The target is a GNAT family N-acetyltransferase.

Target sequence: MATNGAWRIRRAEPDEAGELEELQNRSSTHWGYPPGYFDWAGDARAIPAAYVRNNPVFVLEEAGKSLGFYAFTEEDGDLLLDKLFVDADEIGKGYGKLLWQHAIQTARELGRSEFIVGSDPNAAPFYAAMGAVEYATKPTAEPSWTLHMFRYTLSS

Starting nanobody, numbered sequentially along its chain: QVQLVETGGGLVQAGGSLRLSCAASGNISSIRRMGWFRQAPGKQRELVAAINDDGSAIYADSVKGRFTISRDNTKGSVYLQMNSLKPEDTAVYYCAARTGRSWPLSDEYWGRGTQVTVSS

Structure prediction before any mutation:
Amino acid sequence: MATNGAWRIRRAEPDEAGELEELQNRSSTHWGYPPGYFDWAGDARAIPAAYVRNNPVFVLEEAGKSLGFYAFTEEDGDLLLDKLFVDADEIGKGYGKLLWQHAIQTARELGRSEFIVGSDPNAAPFYAAMGAVEYATKPTAEPSWTLHMFRYTLSS
Amino acid sequence: QVQLVETGGGLVQAGGSLRLSCAASGNISSIRRMGWFRQAPGKQRELVAAINDDGSAIYADSVKGRFTISRDNTKGSVYLQMNSLKPEDTAVYYCAARTGRSWPLSDEYWGRGTQVTVSS
């Protein structure tokens, strides 16, 4: 774990939504989606200013540079960790765990006892290592690519 | 909780037409978007066309002007009118549906597919 004390995690501001979207794009790995799948799914990767304004979105930064972020959304009573990204050139330095630990505290402050995360196959080991429990897989348009659904239950 | 059944595939000469139908059963009121994908031998499955419950539609570039998607929300049916068919349109065509929840919380449903073969 990175413990240098120079980093901090803060609430994102709506005017940095474009920067967060670019960070998400840099961080993303190859997806096994068929051509046109994102058109089918809608623009699920977009981060408009309203998304940042209306949801708990937090940025990990060091020396004024955004290193990663996470976001919660809520739908029909479910709390979803919708996004958790570390900038591509910062991966492997423990920042994902810092974001995860902060997200747990945010969920606790929201009065929630659990949250859900949908994971691509490459990220699933991270969520398992953080203590989330896989409860389902969901098919997608690409038969070789499944979504792994995890639930994290907060300790009281 | 939603099942999709495709019909209307078959063998047709180049330049011909086919109309694919897909019927949804189960909790059809939860469906917000329906569409068609296709997969040719040795290729990835690709989006052909999709349509929302408000009637708005999108098409793959390769089929624009030749294919038309339409939908009957009350029956839970989606249709693909395929005109000016070409041998490269040969594929298994799959019906797909998704609920109105945000991804990844939305459910997606897939039919078993129907074969379309376009002979030269």

Every structure and every effect on binding described here comes from computation, not from an experiment.

## Design 1: L105G

Q: Leu105, in the binder's CDR3, rests against the target's Leu80. Is the L105G variant predicted to hold the target more tightly?

A: Seemingly not; its modelled grip loosens greatly, and the starting nanobody remains the current lead. The variant cannot be placed reliably on the target, so its contacts are unknown. Glycine removes a hydrophobic side chain and makes the loop more flexible, and either effect could contribute.

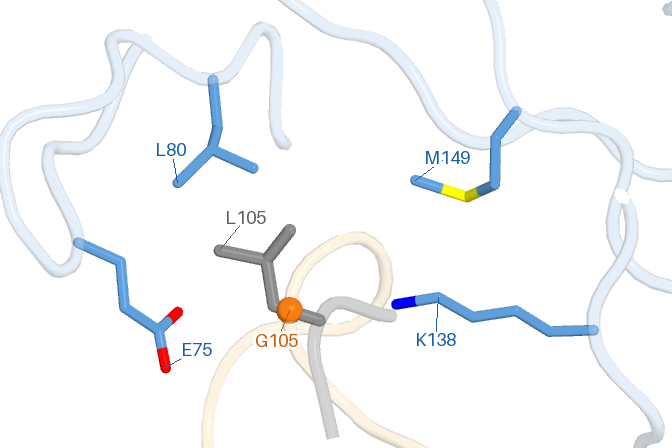
L105G near the target's Glu75, Leu80, Lys138 and Met149, with the old side chain in gray, the new residue in orange and target residues in blue. Dashes in these pictures mark polar contacts in a single prediction; some don't hold up in repeat predictions, and the text doesn't count them.

## Design 2: G35I and R98Y

Q: The binder's Gly35, in CDR1, only grazes the target's Trp40, while Arg98, in CDR3, lies against it. Do G35I and R98Y together sacrifice predicted binding strength?

A: Yes, a great deal, and both changes are dropped. No dependable pose emerges. A branched side chain and an aromatic ring arriving together may crowd the space around the target's Trp40, but their effects cannot be separated.

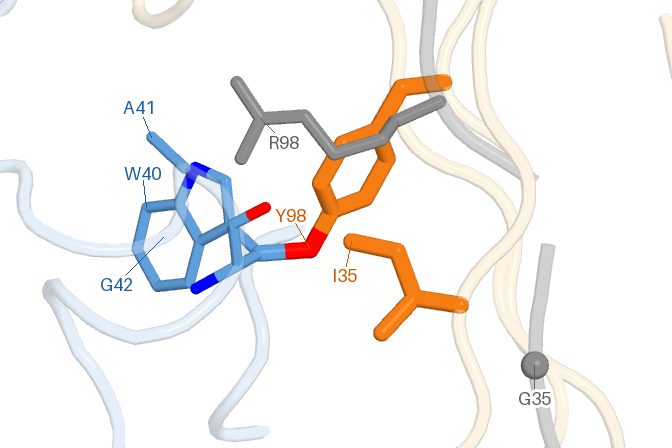
G35I and R98Y beside the target's Trp40, Ala41 and Gly42.

## Design 3: L105N

Q: Suppose L105N replaces the CDR3 leucine that meets the target's Leu80. What happens to predicted binding?

A: It decreases, so the leucine stays. Asn105 still reaches the target's Leu80 and also touches Glu75. Elsewhere, the binder's Arg98 gains a salt bridge to the target's Asp43, but framework residues Glu46 and Leu47 lose their hold on the target's Pro35 and Gly36. A polar amide is probably a poorer partner for Leu80, and the distant losses suggest that the whole binder shifts.

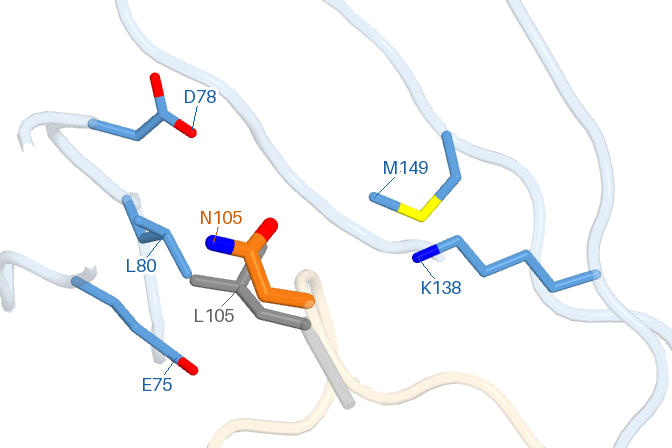
L105N among the target's Glu75, Asp78, Leu80 and Lys138.

## Design 4: R98L and E108V

Q: In the binder's CDR3, Arg98 leans on the target's Trp40 and Glu108 hydrogen-bonds to the target's Tyr37. What is the predicted verdict on R98L with E108V: tighter, looser or the same?

A: Looser, and neither change is kept. Leu98 maintains the contact with Trp40, whereas Val108 merely brushes that ring and cannot make the bond to Tyr37. The binder also loses Arg33's hydrogen bond to the target's Asp39 backbone and its framework contacts with the target's Pro35. The missing glutamate is a plausible cause, though this pair does not isolate it.

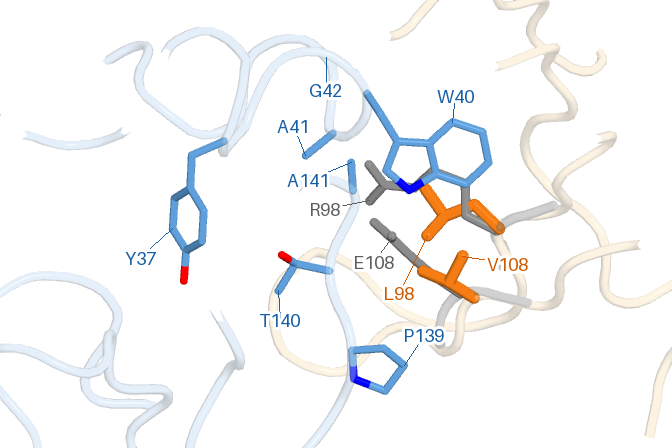
R98L and E108V near the target's Tyr37, Trp40, Ala41 and Thr140.

## Design 5: A96T and R101T

Q: The binder's Ala96, at the base of CDR3, touches the target's Trp40. Further along the loop, Arg101 forms salt bridges with the target's Asp76 and Asp78 and hydrogen-bonds to the Glu75 backbone. Does A96T with R101T represent a predicted improvement?

A: No, a regression, and the current lead stands. The bound position is too uncertain to interpret. Threonine has neither the charge nor the reach of arginine for this acidic patch, and it is bulkier than alanine beside Trp40, so either change could be responsible.

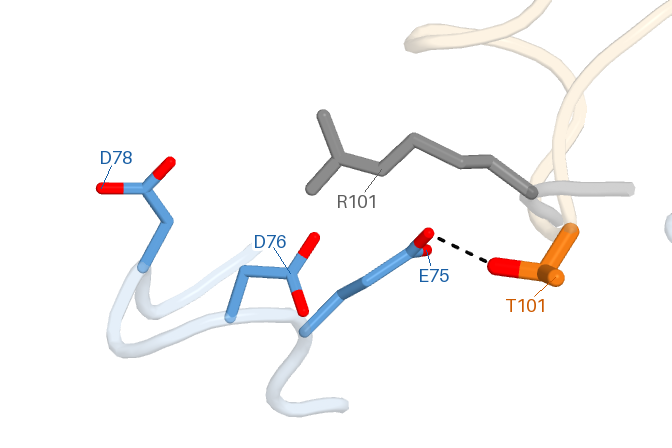
R101T facing the target's Glu75, Asp76 and Asp78.

## Design 6: R33I and I58R

Q: The binder's Arg33, in CDR1, lies against the target's Trp40 and hydrogen-bonds to the backbone of Asp39 and Trp40. Its Ile58, in CDR2, touches the target's Asp39. Is R33I with I58R expected to raise, lower or preserve binding?

A: The pair roughly preserves predicted binding and is not carried forward. Ile33 makes nonpolar contact with the target's Trp40 and Ala41, while Arg58 takes over hydrogen bonding to the Trp40 backbone. One arginine may be standing in for the other. Gains in CDR3, including contact between Trp103 and the target's Phe38, may also offset lost framework contacts with the target's Pro35 and Gly36.

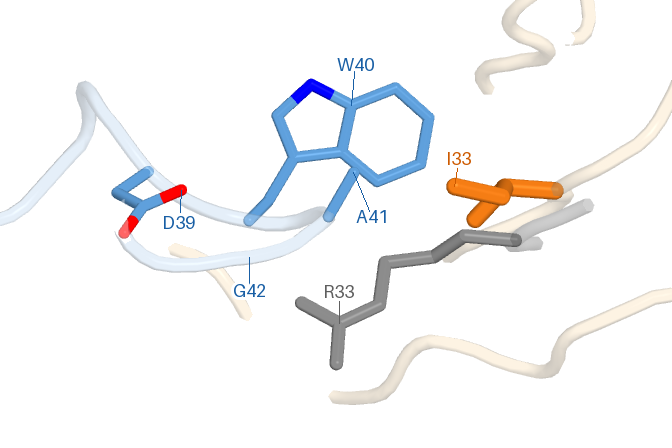
R33I beside the target's Asp39, Trp40 and Ala41.

## Design 7: L105K

Q: The binder's Leu105 touches the target's Leu80, close to several acidic residues. Does the L105K variant hold on more tightly in the model?

A: Seemingly not; its predicted grip loosens, and the change is discarded. Lys105 lies along the target's Glu75, Asp78 and Leu80 and forms a salt bridge with Asp78. However, the binder's framework loses contacts with the target's Pro35 and Ala141. As with asparagine, a local gain comes with distant losses, suggesting that leucine seats the loop better.

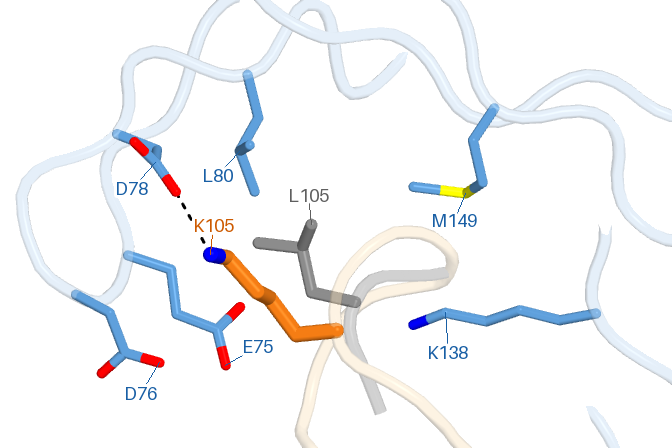
L105K near the target's Glu75, Asp76, Asp78 and Leu80.

## Design 8: E108L

Q: Glu108, in the binder's CDR3, hydrogen-bonds to the target's Tyr37. Does E108L sacrifice predicted binding strength?

A: Yes, heavily, so the glutamate is retained. The model finds no convincing placement for this variant. Leucine cannot accept a hydrogen bond from the tyrosine hydroxyl. Together with the earlier valine variant, this single change suggests that the position needs a polar side chain.

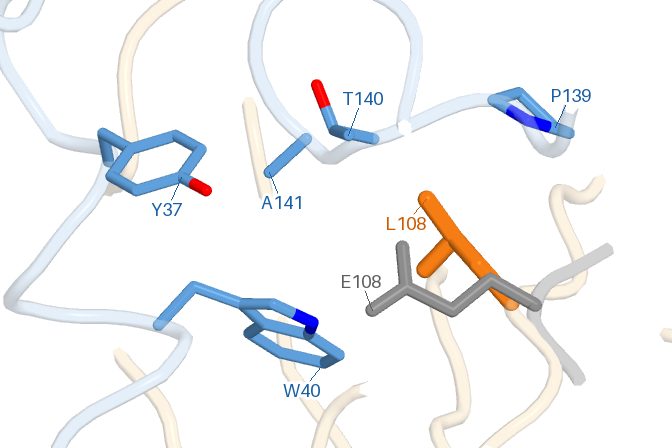
E108L near the target's Tyr37, Trp40, Thr140 and Ala141.

## Design 9: R98I and P104S

Q: In CDR3, Arg98 contacts the target's Trp40, while Pro104 sits against the target's Leu80 and hydrogen-bonds through its backbone to Lys138. What happens to predicted binding if R98I and P104S are introduced?

A: It decreases sharply, and the pair is set aside. There is no trustworthy pose to inspect. Serine lacks the proline ring that both stiffens the loop and covers Leu80, which may explain the loss, although the two changes are not tested apart.

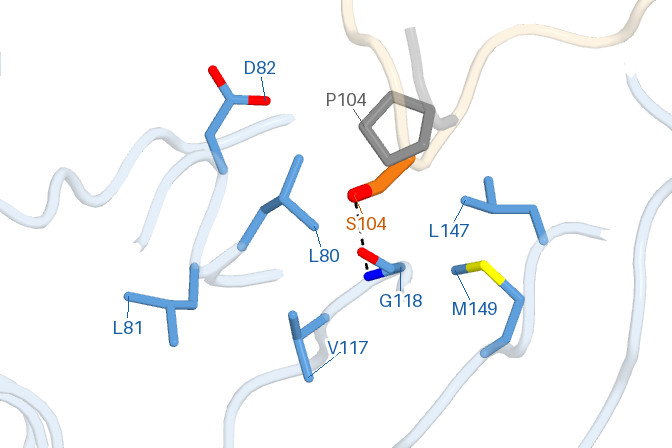
P104S near the target's Leu80, Gly118, Leu147 and Met149.

## Design 10: G100N

Q: The binder's Gly100, in CDR3, has only a glancing contact with the target's Glu75. Is the computed verdict on G100N tighter, looser or the same?

A: Tighter, and this design becomes the current lead. Asn100 itself still hardly meets Glu75, so direct contact does not explain the gain. Instead, the binder's Leu105 adds contact with the target's Glu75 and a backbone hydrogen bond to Lys138, and Glu108 settles against the target's Tyr37. The framework's Phe37 loses touch with the target's Ala141. Replacing a flexible glycine may steady CDR3 in a useful shape.

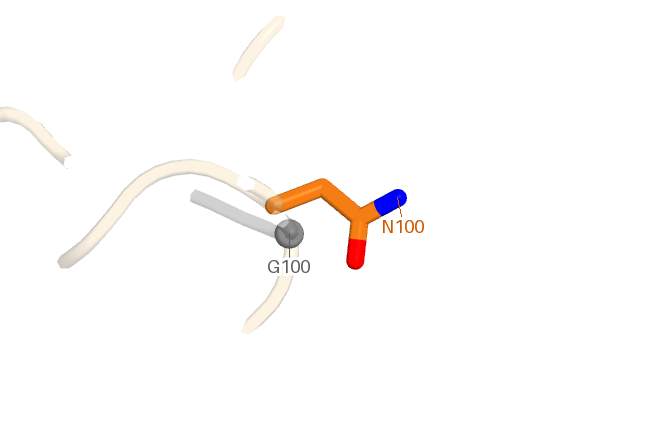
G100N, with no target residue close enough to be drawn.

## Design 11: A96V and P104I

Q: In the current lead's CDR3, Ala96 touches the target's Trp40, and Pro104 meets the target's Leu80 and bonds through its backbone to Lys138. Does A96V with P104I improve predicted binding?

A: No, it is a large regression, and neither change is adopted. Val96 still contacts Trp40. Ile104 keeps the proline's interactions and also touches the target's Asp82, Gly118 and Met149. Yet the binder's Arg101 loses its salt bridge to the target's Asp78 and its bond to the Glu75 backbone. The extra bulk at one or both positions may pull the loop away from the acidic patch.

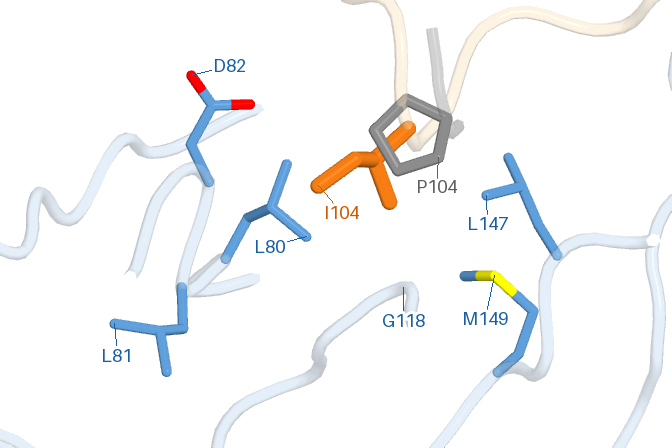
P104I among the target's Leu80, Asp82, Gly118 and Met149.

## Design 12: A96D and R98L

Q: The current lead's Ala96 and Arg98 both touch the target's Trp40 from CDR3, and Arg98 now reaches Ala41 too. Does A96D with R98L raise, lower or preserve modelled binding?

A: It lowers it greatly, leaving the current lead unchanged. Asp96 touches and hydrogen-bonds to Trp40, Leu98 keeps the arginine's partners, and the binder's Trp103 gains contact with the target's Phe38 and Ala41. These contacts do not account for the drop. Burying a negative charge beside the tryptophan may cost more than a hydrogen bond repays, but that change is not isolated.

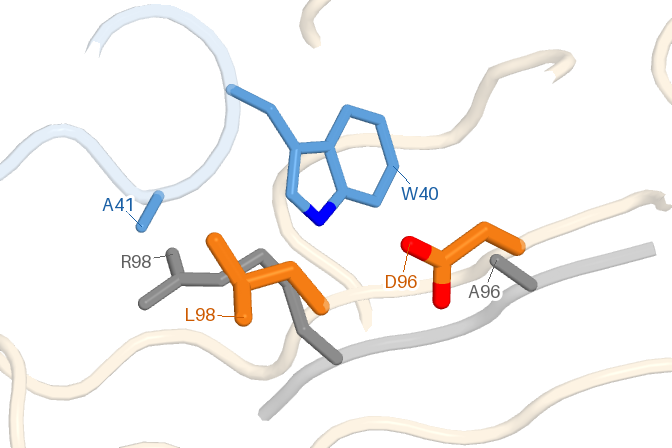
A96D and R98L beside the target's Trp40 and Ala41.

## Design 13: P104A and D107Y

Q: The binder's Pro104 rests on the target's Leu80 and bonds through its backbone to Lys138, which also forms a salt bridge with Asp107 in CDR3. Is the variant with P104A and D107Y expected to hold on more tightly?

A: Seemingly not; its predicted grip is far weaker, and both changes are left behind. Its placement on the target is unresolved. Alanine gives up proline's rigidity, and tyrosine removes the charge that pairs with Lys138, so both are reasonable suspects.

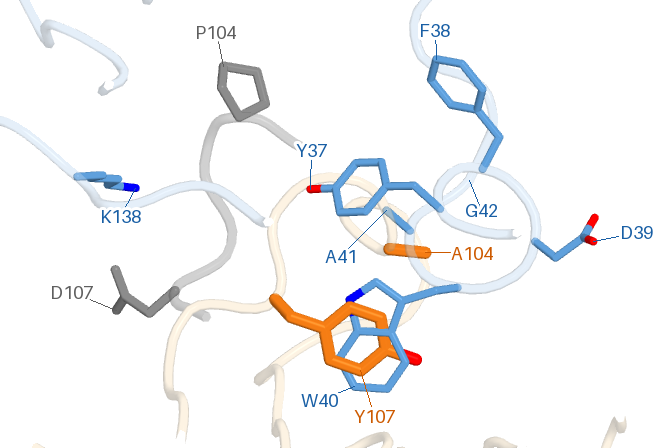
P104A and D107Y, with the variant overlaid on the earlier design's pose and the target's Tyr37, Phe38, Trp40 and Lys138 among the residues drawn.

## Design 14: A97M

Q: The binder's Ala97, near the start of CDR3, skims the target's Trp40. Does A97M sacrifice predicted binding strength?

A: No, strength is about preserved, and the current lead keeps its place. Met97 remains at the fringe of Trp40, although the framework's Arg45 picks up contact with the target's Pro143. The longer side chain probably points away from the interface, where it has little to add.

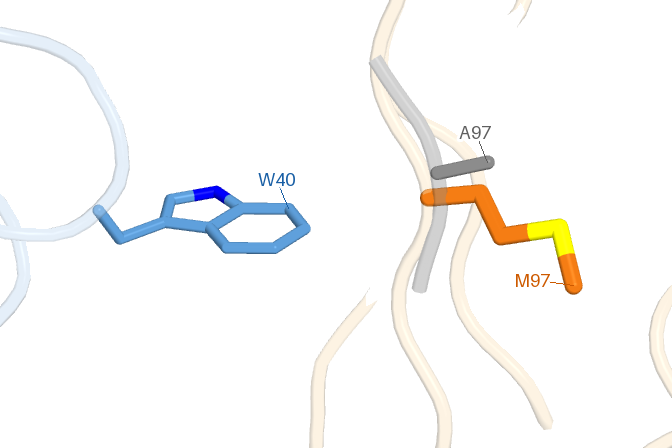
A97M near the target's Trp40.

## Design 15: A50L and R98I

Q: The binder's Ala50, in CDR2, touches the target's Trp40, and Arg98, in CDR3, contacts Trp40 and Ala41. Suppose A50L and R98I are made together. What happens to predicted binding?

A: It increases, and this design becomes the current lead. Leu50 covers the target's Asp39 as well as Trp40, while Ile98 retains the arginine's partners. In the framework, Gln44 gains a hydrogen bond to the target's Gly32 backbone and contact with Pro34, and Arg45 meets the target's Pro143. The binder's Arg33 loses its bond to Asp39, and Leu47 no longer touches Trp40.

A snugger hydrophobic pocket around the tryptophan is a likely explanation, though neither change can take the credit alone. R98I also appears in Design 9, so that design's predicted loss probably owes more to P104S.

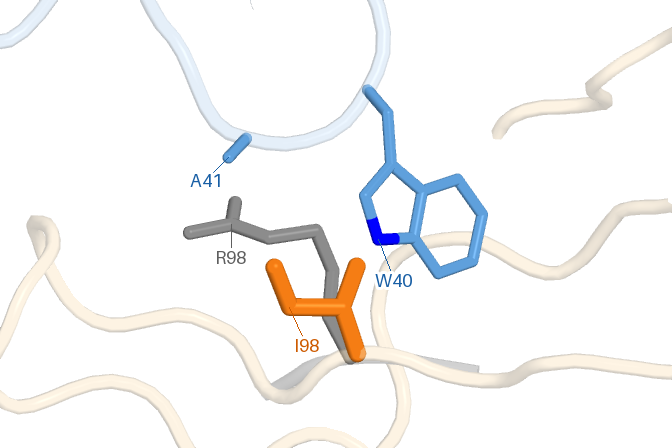
R98I against the target's Trp40 and Ala41.

## What this target favors

The best design overall is Design 15, carrying A50L, R98I and G100N. Its predicted binding is far better than that of the starting nanobody, and its modelled interface is moderately confident.

Final sequence: QVQLVETGGGLVQAGGSLRLSCAASGNISSIRRMGWFRQAPGKQRELVALINDDGSAIYADSVKGRFTISRDNTKGSVYLQMNSLKPEDTAVYYCAAITNRSWPLSDEYWGRGTQVTVSS

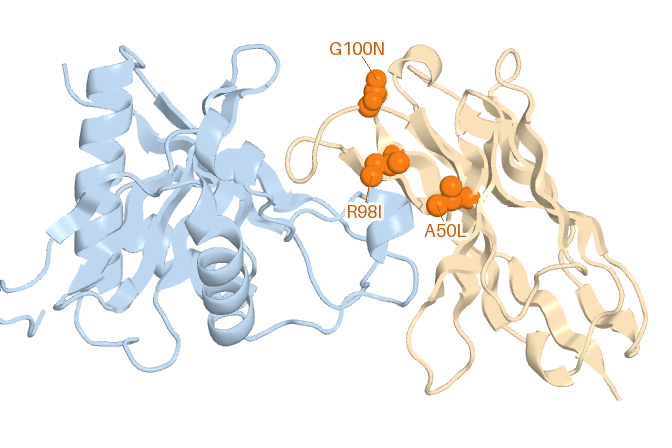
The final complex, with the target in pale blue, the binder in pale orange and the side chains changed by A50L, R98I and G100N as orange spheres.

The predictions favor a largely hydrophobic pocket around the target's Trp40, built from the binder's Phe37, Leu50, Ala96 and Ile98, with Arg33 bonding to the tryptophan's backbone. Alanine looks safest at position 96, although its larger or charged replacements appear only in pairs. Nearby, the framework's Gln44, Glu46 and Leu47 hold the target's loop around Pro35.

In CDR3, the predictions favor Asn100 over glycine, apparently for loop shape, and Pro104 and Leu105 against the target's Leu80. Trp103 adds a broad aromatic contact with the target's Ala44, Trp145 and Leu147. Polar residues complete the fit: Arg101 meets the target's Asp76 and Asp78, Ser102 bonds to Glu75, Asp107 pairs with Lys138, and Glu108 bonds to Tyr37.

The clearest changes to avoid are glycine, asparagine or lysine at binder position 105 and leucine at 108. Paired changes also argue, less directly, for keeping Arg101, Pro104 and Asp107. A new salt bridge or a wider contact is not enough by itself, since the predictions favor side chains that fit while leaving the rest of the interface in place.